# Fitting a minibinder to a Corynebacterium META domain-containing protein

The surface covered by the binder consisted of a patch of β-strands and an adjoining loop on the target, a META domain-containing protein from Corynebacterium. The strands presented arginines, a methionine and a glycine, while the loop ran from a glutamate through several small residues to a leucine and another methionine. All structures and binding effects described here came from computation rather than measurement.

Target sequence: MSIRALTAGALVVSALLLQGCSSAVSPVDTWGDDGPGRPQLTLSGDGRVSGTDGCNRLMGSWEEIDGTIELSEFASTLMACEGVDTWLSGARSLEIDGDTMHVFDGGGQELGTLGRS

Starting 73-residue binder: MIGVLKYEFKDEWKMFEAIKKVQKFLKENNIAALPNPDYDYYALIDVDDEDDGNGGKIYYLYVYFYRRKKPNQ

Predicted structure:
């Protein structure tokens, strides 16, 4: 039972809403704050992901599978930064809830969140 | 520092693939990623770029190898 049942302008609203992709919340965007020591990810439409954990550059690939975004293991630079929490480097999957990206490690534990820029 | 390797790329993602190969090399040869007290050797990996004068870029990959010095007693 769906209240998204469609009425006026069937071509306009109803057809698109009936596709079951009701939330066009695209993962293709930049997530996180710009600035030194701040974690950030950019997901591209070609399946690439790049960013920083606040210290090192991160680069890899992503794929959306059943509402979850799966990440390759990141290739990263290896520089040491005192006082920077590099939690993002451990990311293996993502889940998007509106303008909030929840980031998980390979064991399914949440590492942190990033806001849509 | 006991050595440095330097590589050039015109494609940032090709440099990225090279970083993956370096990371695999470190694992296979028991070279730590960053200083680690359980290892005798460690590496740092850094990158840089510059304009090529034609609207593109040249990307540089540097891999620095070190022998960890043990603290004095």
């Amino acid at each position: 039972m769906s209240i998204r049942a469609l009425t006026a302008g069937a071509l306009v609203v109803s057809a698109l809403l009936l596709q079951g992709c009701s939330s066009a919340v695209s993962p293709v965007d930049t997530w996180g704050d710009d600035g030194p020591g701040r974690p950030q990810l950019t997901l591209s439409g070609d399946g690439r992901v790049s960013g920083t954990d606040g210290c090192n550059r991160l680069m890899g690939s992503w794929e959306e599978i059943d509402g979850t975004i799966e990440l390759s293991e990141f290739a990263s630079t290896l520089m040491a930064c005192e006082g920077v929490d590099t939690w993002l480097s451990g990311a293996r999957s993502l889940e998007i809830d509106g303008d909030t990206m929840h980031v998980f490690d390979g064991g399914g534990q949440e590492l942190g969140t990033l806001g849509r820029s | 520092m006991i050595g440095v390797l330097k590589y050039e790329f015109k494609d940032e993602w090709k440099m990225f693939e090279a970083i993956k190969k370096v990371q695999k090399f470190l694992k296979e040869n028991n070279i730590a990623a960053l200083p680690n007290p359980d290892y005798d050797y460690y590496a740092l990996i850094d990158v840089d770029d510059e304009d090529d004068g034609n609207g593109g870029k040249i990307y540089y990959l540097y891999v620095y190898f070190y022998r960890r010095k043990k603290p004095n007693q």

In the starting model, the binder's first helix spanned both strands and loop. Its E12 formed a salt bridge with target R57, W13 lay over target R48, M59 and G60, and F16 reached from target M59 and G60 to A75. Binder I19 and K20 also met target A75, and K27 paired with target E73. A binder loop carrying A33 and L34, together with I45, D46 and V47 in the second strand, covered target T77 through M79.

## 1. E12→H/I19→G/Q23→G

With E12→H/I19→G/Q23→G in the binder's first helix, computed binding went down sharply from the start. The variant could not be placed reliably, so its contacts were unknown. Histidine would lack the negative charge that paired with target R57, and the glycines probably loosened the helix while removing the packing of I19 against target A75.

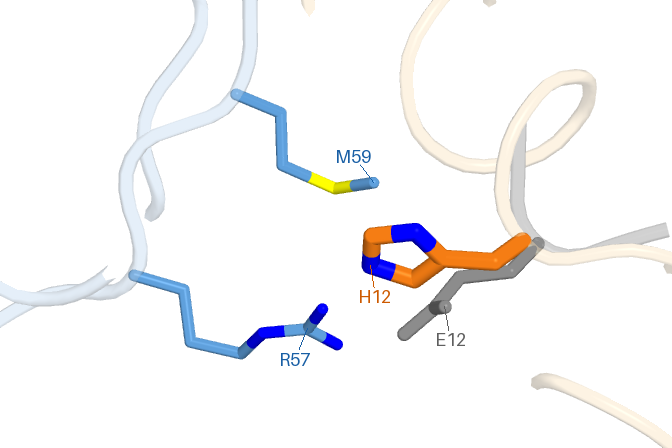
E12→H is laid onto the earlier pose, with the old side chain gray, the new one orange, and target R57 and M59 blue. These views use one predicted model apiece and draw its polar contacts as dashes; some don't hold up in repeat predictions, and the text doesn't count them.

## 2. L34→M

The loop substitution L34→M ranked lower than the starting design. Leucine had rested against target L78 and M79, and methionine kept both while extending to target A80. The contacts alone did not explain the loss, although a flexible methionine may cost more to hold in place than a branched leucine.

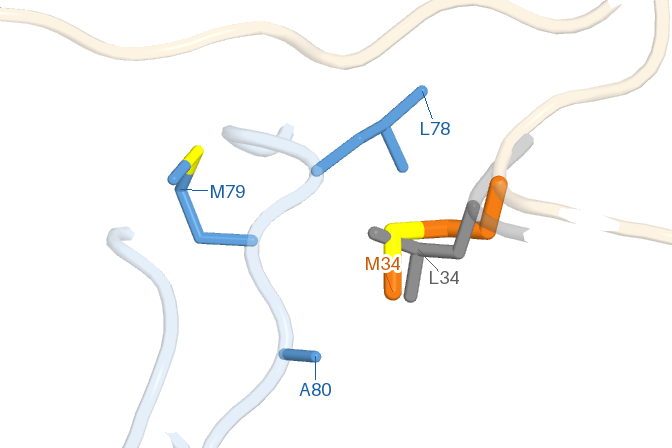
L34→M is shown beside target L78, M79 and A80.

## 3. I19→T/Q23→L/A33→I/L34→I

Combining I19→T/Q23→L/A33→I/L34→I gave a variant that ranked far lower than the start, with no dependable binding mode. Binder I19 had covered target A75, while A33 and L34 had met target L78. Threonine is more polar than isoleucine and a poor helix former, and the β-branched isoleucines may have crowded the binder loop, but no single cause was isolated.

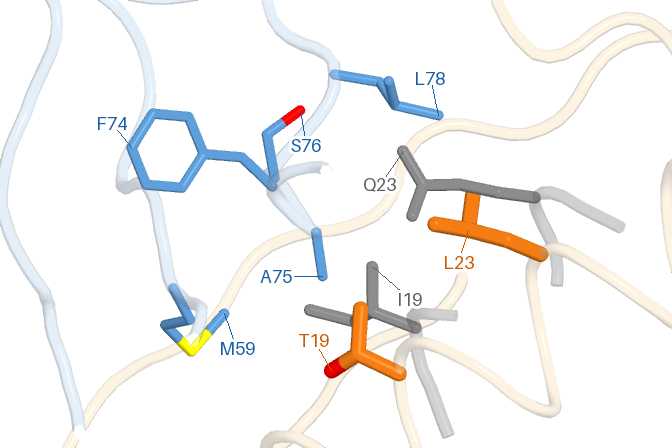
I19→T and Q23→L appear with target M59, F74, A75, S76 and L78.

## 4. L44→Y

Computed binding went up with L44→Y in the binder's second strand. Leucine had only grazed target L78 and M79, whereas tyrosine settled against M79. Aromatic rings pair well with methionine's polarizable sulfur, and the longer side chain probably closed a gap. This variant became the running best.

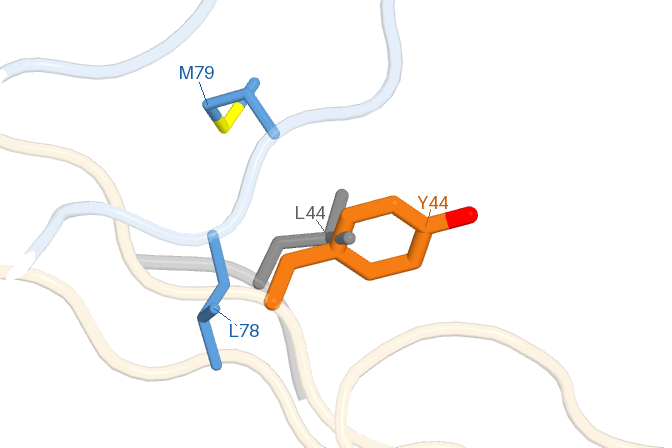
L44→Y is shown with target L78 and M79.

## 5. F16→Y

F16→Y, in the first helix, ranked lower than the new running best and was dropped. Either ring lay against target R57, M59 and A75, so the partners offered no explanation. One possibility was that the added hydroxyl became partly buried without a hydrogen bond to repay the loss of water.

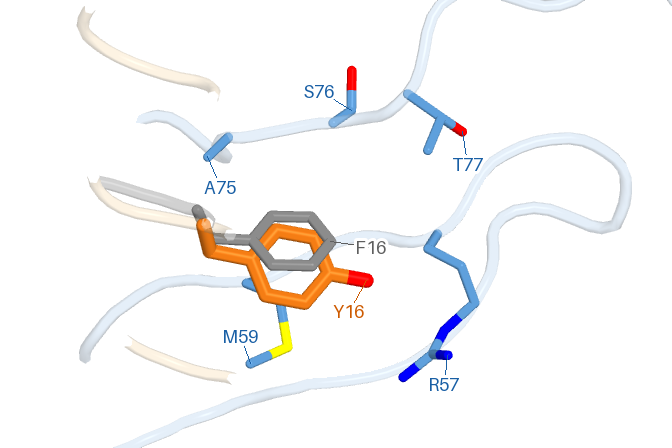
F16→Y appears among target R57, M59, A75, S76 and T77.

## 6. I19→V/A33→G/D46→N/V47→A

I19→V/A33→G/D46→N/V47→A left computed binding essentially unchanged, and the running best stood. The smaller residues drew back from the target loop: V19 only brushed target S76, G33 target L78, and A47 target R57 and T77. Binder N46 still lay against target M79, suggesting that this contact needed no charge. Binder Q23 newly packed against target L78, perhaps offsetting the losses.

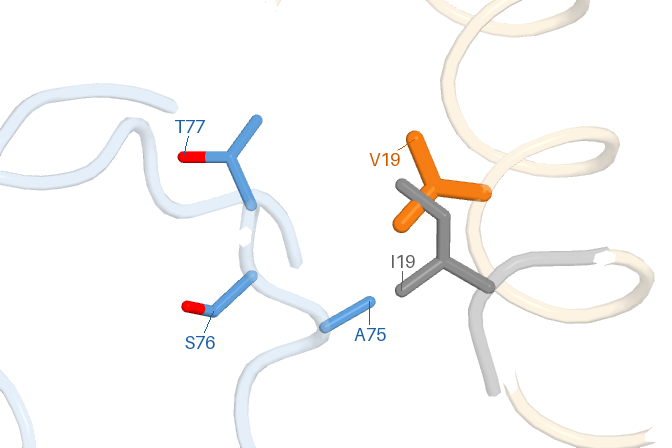
I19→V is shown near target A75, S76 and T77.

## 7. G3→A/W13→F/K20→R/Q23→F

The variant G3→A/W13→F/K20→R/Q23→F ranked higher and became the running best. In the helix, F13 kept tryptophan's partners, target R48, M59 and G60. Where lysine had simply rested on target A75, R20 also packed against target E73, forming a salt bridge to its side chain and a hydrogen bond to its backbone. F23 covered target L78, whereas glutamine had only skimmed target F74 through S76.

Elsewhere, binder F16 gained target L58 and T77, I45 lost target T77, and A3 in the first strand made no lasting contact. Arginine's multiple hydrogen-bond donors and the new nonpolar cover for target L78 were plausible contributors, though neither was tested alone.

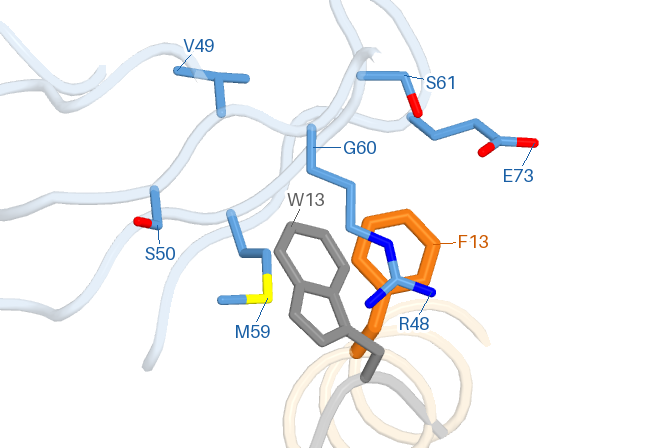
W13→F is shown with nearby target residues, including R48, M59, G60 and E73.

## 8. F16→R/F23→E/I45→L

After F16→R/F23→E/I45→L, computed binding went down steeply, and no convincing pose emerged. Binder F16 had spanned target R57 through M59 and A75 through T77, while F23 and I45 had both met target L78. Putting charges in place of the two rings probably made those surfaces costly to bury. The share owed to leucine could not be separated.

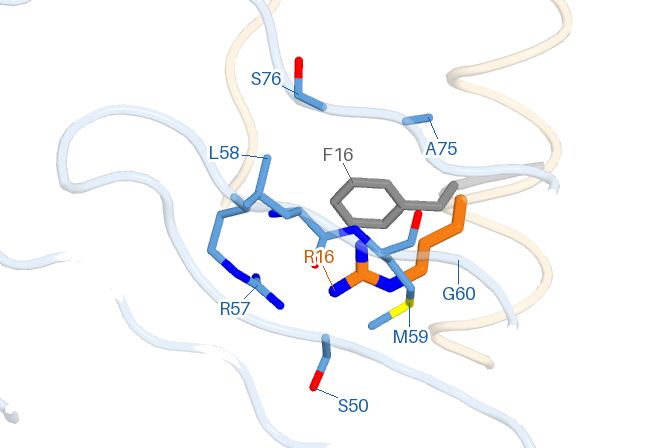
F16→R is overlaid on the earlier pose, with target residues including R57, L58, M59 and A75.

## 9. E12→K/F16→Y/L34→R

E12→K/F16→Y/L34→R ranked far lower than the running best, and its placement on the target was uncertain. Lysine would put a positive charge beside target R57, where glutamate had made a salt bridge, and arginine would bring another to the nonpolar target L78 and M79. Both likely added to the penalty already seen for F16→Y alone.

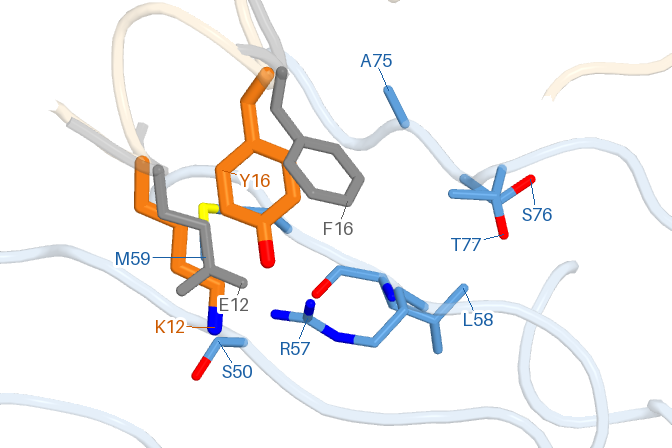
F16→Y and E12→K are laid onto the earlier pose near target residues including R57, M59 and A75.

## 10. F13→L

Computed binding went down with the single helix substitution F13→L. Leucine still touched target R48 and M59 but no longer reached G60, and binder F16 lost its contact with target T77. Glycine leaves the strand backbone exposed, and a flat ring probably covered that shallow spot better than a branched aliphatic group.

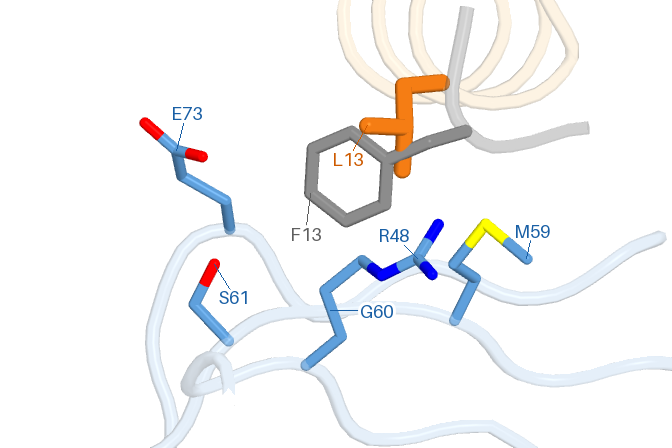
F13→L appears with target R48, M59, G60, S61 and E73.

## 11. F13→E/A33→M/I45→L

The combination F13→E/A33→M/I45→L ranked far lower and yielded no trustworthy pose. Glutamate removed the ring that had covered target R48, M59 and G60, a likely cost given the leucine result. Binder positions 33 and 45 had both faced target L78, so added bulk at one and altered branching at the other may also have spoiled the fit.

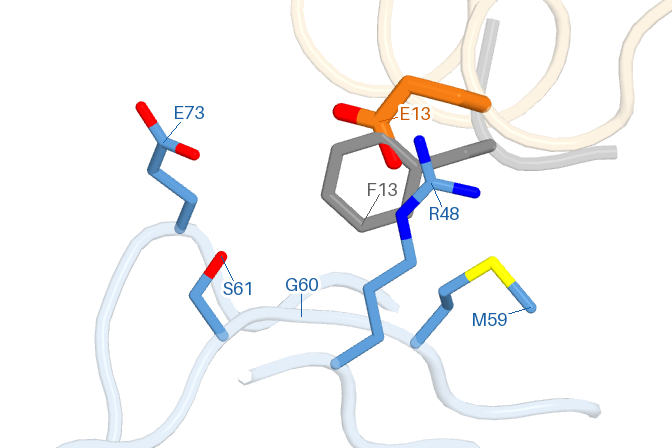
F13→E is superimposed on the earlier pose beside target R48, M59, G60, S61 and E73.

## 12. Y7→F/A18→F/K70→P

With Y7→F/A18→F/K70→P, computed binding went up, and all three substitutions were carried forward. These positions, in the binder's first strand, first helix and a loop respectively, had no persistent target contact before or after. The interface did not explain the gain, since binder F16 lost target L58 and binder E17 came near the like-charged target E73. Better packing or rigidity within the binder was a possible cause.

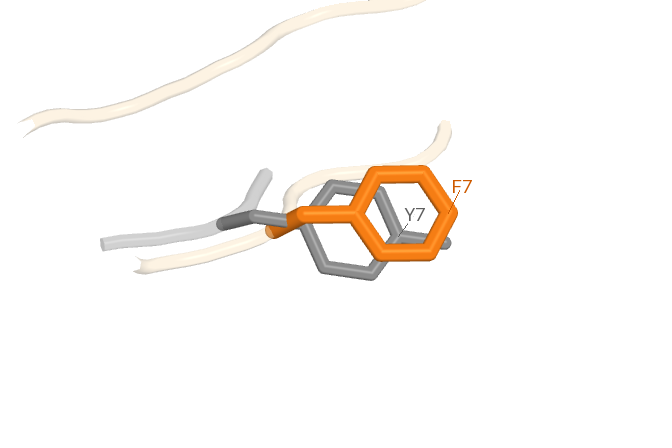
Y7→F is shown with no target residue close enough to draw.

## 13. E12→R/E17→F/F23→L/I45→E

E12→R/E17→F/F23→L/I45→E ranked far lower than the new running best, and its contacts could not be assigned. Any relief from removing binder E17 near target E73 was apparently outweighed. R12 would face the like-charged target R57, while target L78 would have a smaller partner at binder position 23 and a charged one at 45.

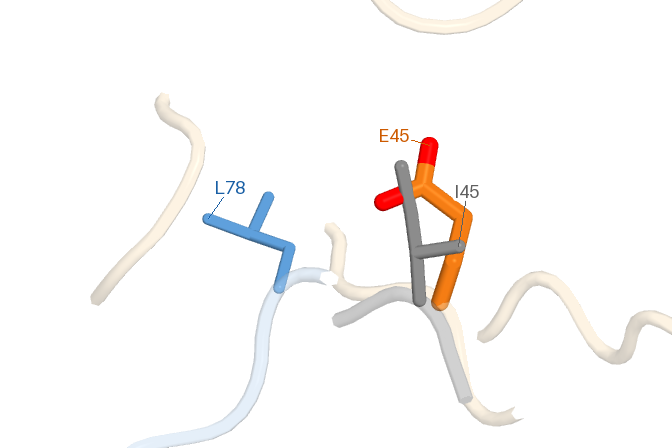
I45→E is laid onto the earlier pose next to target L78.

## 14. F13→T/F16→E/R20→V/L34→Q

Computed binding went far down for F13→T/F16→E/R20→V/L34→Q, and the complex had no well-defined arrangement. The substitutions removed both rings over target M59, the arginine that held target E73, and the leucine against target L78 through A80. Probably too little complementary surface remained to position the binder.

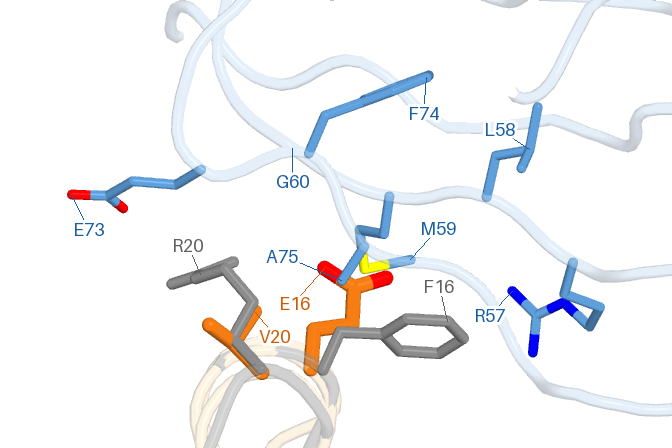
F16→E and R20→V are overlaid on the earlier pose, with target residues including R57, M59, E73 and A75.

## 15. F13→E/R20→K/L34→G

The variant F13→E/R20→K/L34→G ranked far lower than the running best. Binder E13 formed a salt bridge with target R48 but gave up target M59 and G60. K20 kept target A75 and lost E73, while G34 only grazed target L78, where leucine had covered L78 through A80. The new ion pair apparently could not repay the packing and polar contacts lost.

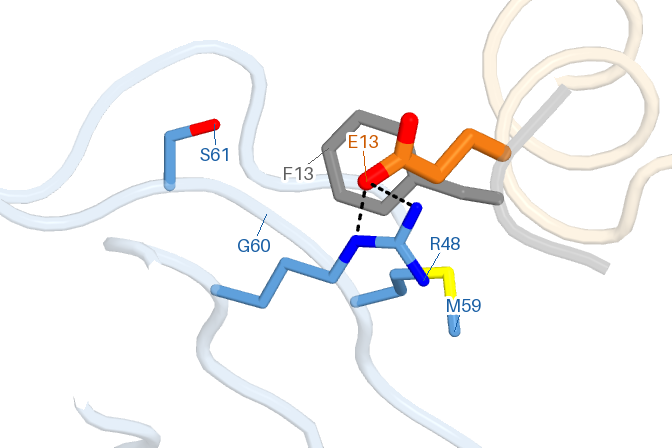
F13→E is shown with target R48, M59, G60 and S61.

## 16. K14→E/V22→I/D38→N

K14→E/V22→I/D38→N ranked higher and became the running best. Neither the helix positions 14 and 22 nor loop position 38 steadily touched the target, before or after. Binder I19 gained packing against target S76, E17 no longer sat close to target E73, and R20 lost its packing against that same glutamate. A subtle adjustment of the helix might have helped, but the contacts did not single out a substitution.

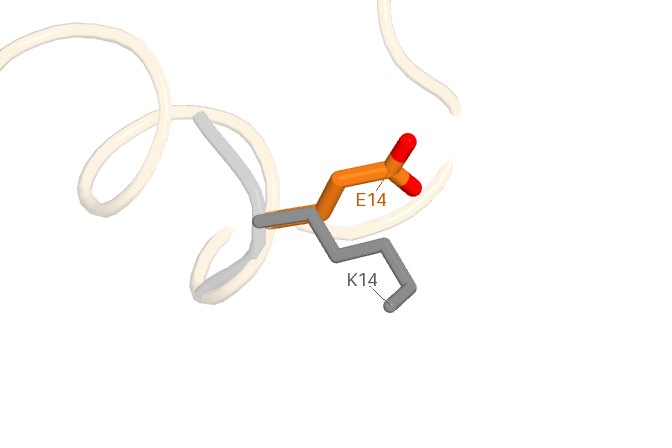
K14→E appears without target residues, as none is near enough to draw.

## 17. L26→P/I45→V/D46→E

Computed binding went down greatly with L26→P/I45→V/D46→E. The strand contacts survived: V45 kept its packing and backbone hydrogen bond with target L78 and added target T77, while E46 stayed against target M79. However, P26 lost leucine's light touch on target L78, binder I19 lost target S76, and binder L34 lost target A80. Proline lacks the amide hydrogen that a helix relies on, so distortion was a likely cause, though not an isolated one.

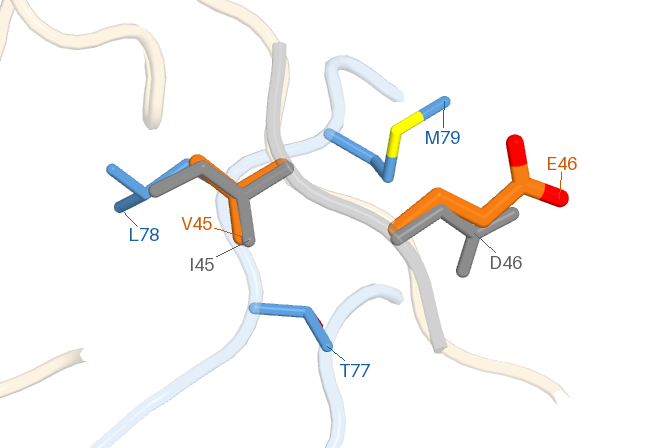
I45→V and D46→E are shown beside target T77, L78 and M79.

## The resulting design and what the target favored

Variant 16 was the best overall and ranked far higher than the start, combining its own substitutions with those of variants 4, 7 and 12. Its interface was predicted with confidence.

Final sequence: MIAVLKFEFKDEFEMFEFIRKIFKFLKENNIAALPNPNYDYYAYIDVDDEDDGNGGKIYYLYVYFYRRKPPNQ

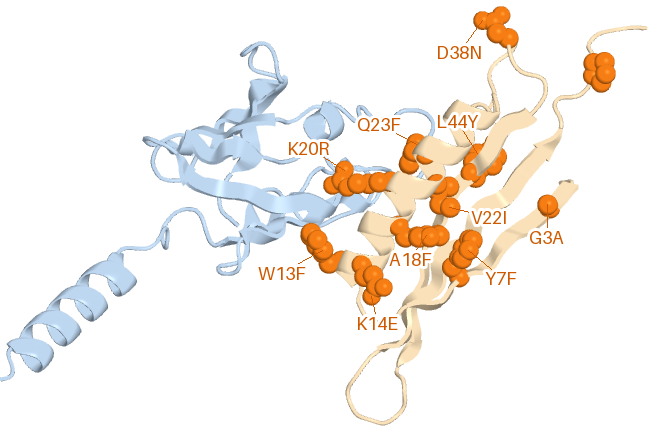
The whole final complex is shown with the target pale blue, the binder pale orange, and side chains that differ from the start as orange spheres.

The predictions favored a helix that laid aromatic rings over target M59. Binder position 13 accepted tryptophan or phenylalanine, both of which reached target G60, and position 16 preferred phenylalanine to tyrosine. Polar contacts flanked these rings, with binder E12 paired to target R57 and binder R20 hydrogen-bonded to the backbone of target E73.

Around target L78 and M79, the favored design supplied mostly nonpolar cover from binder F23, A33, L34, Y44 and I45, the last also joining target L78 backbone to backbone. Single substitutions supported leucine over methionine at 34 and tyrosine over leucine at 44. Binder positions 19, 33, 46 and 47 tolerated a joint change to smaller or neutral residues, and some gains came from outside the interface.

The predictions disfavored variants that placed charges at the binder's packing positions 13, 16, 23, 34 and 45, a positive residue opposite target R57, or glycine or proline in the binding helix, although each of these was tried only alongside other substitutions.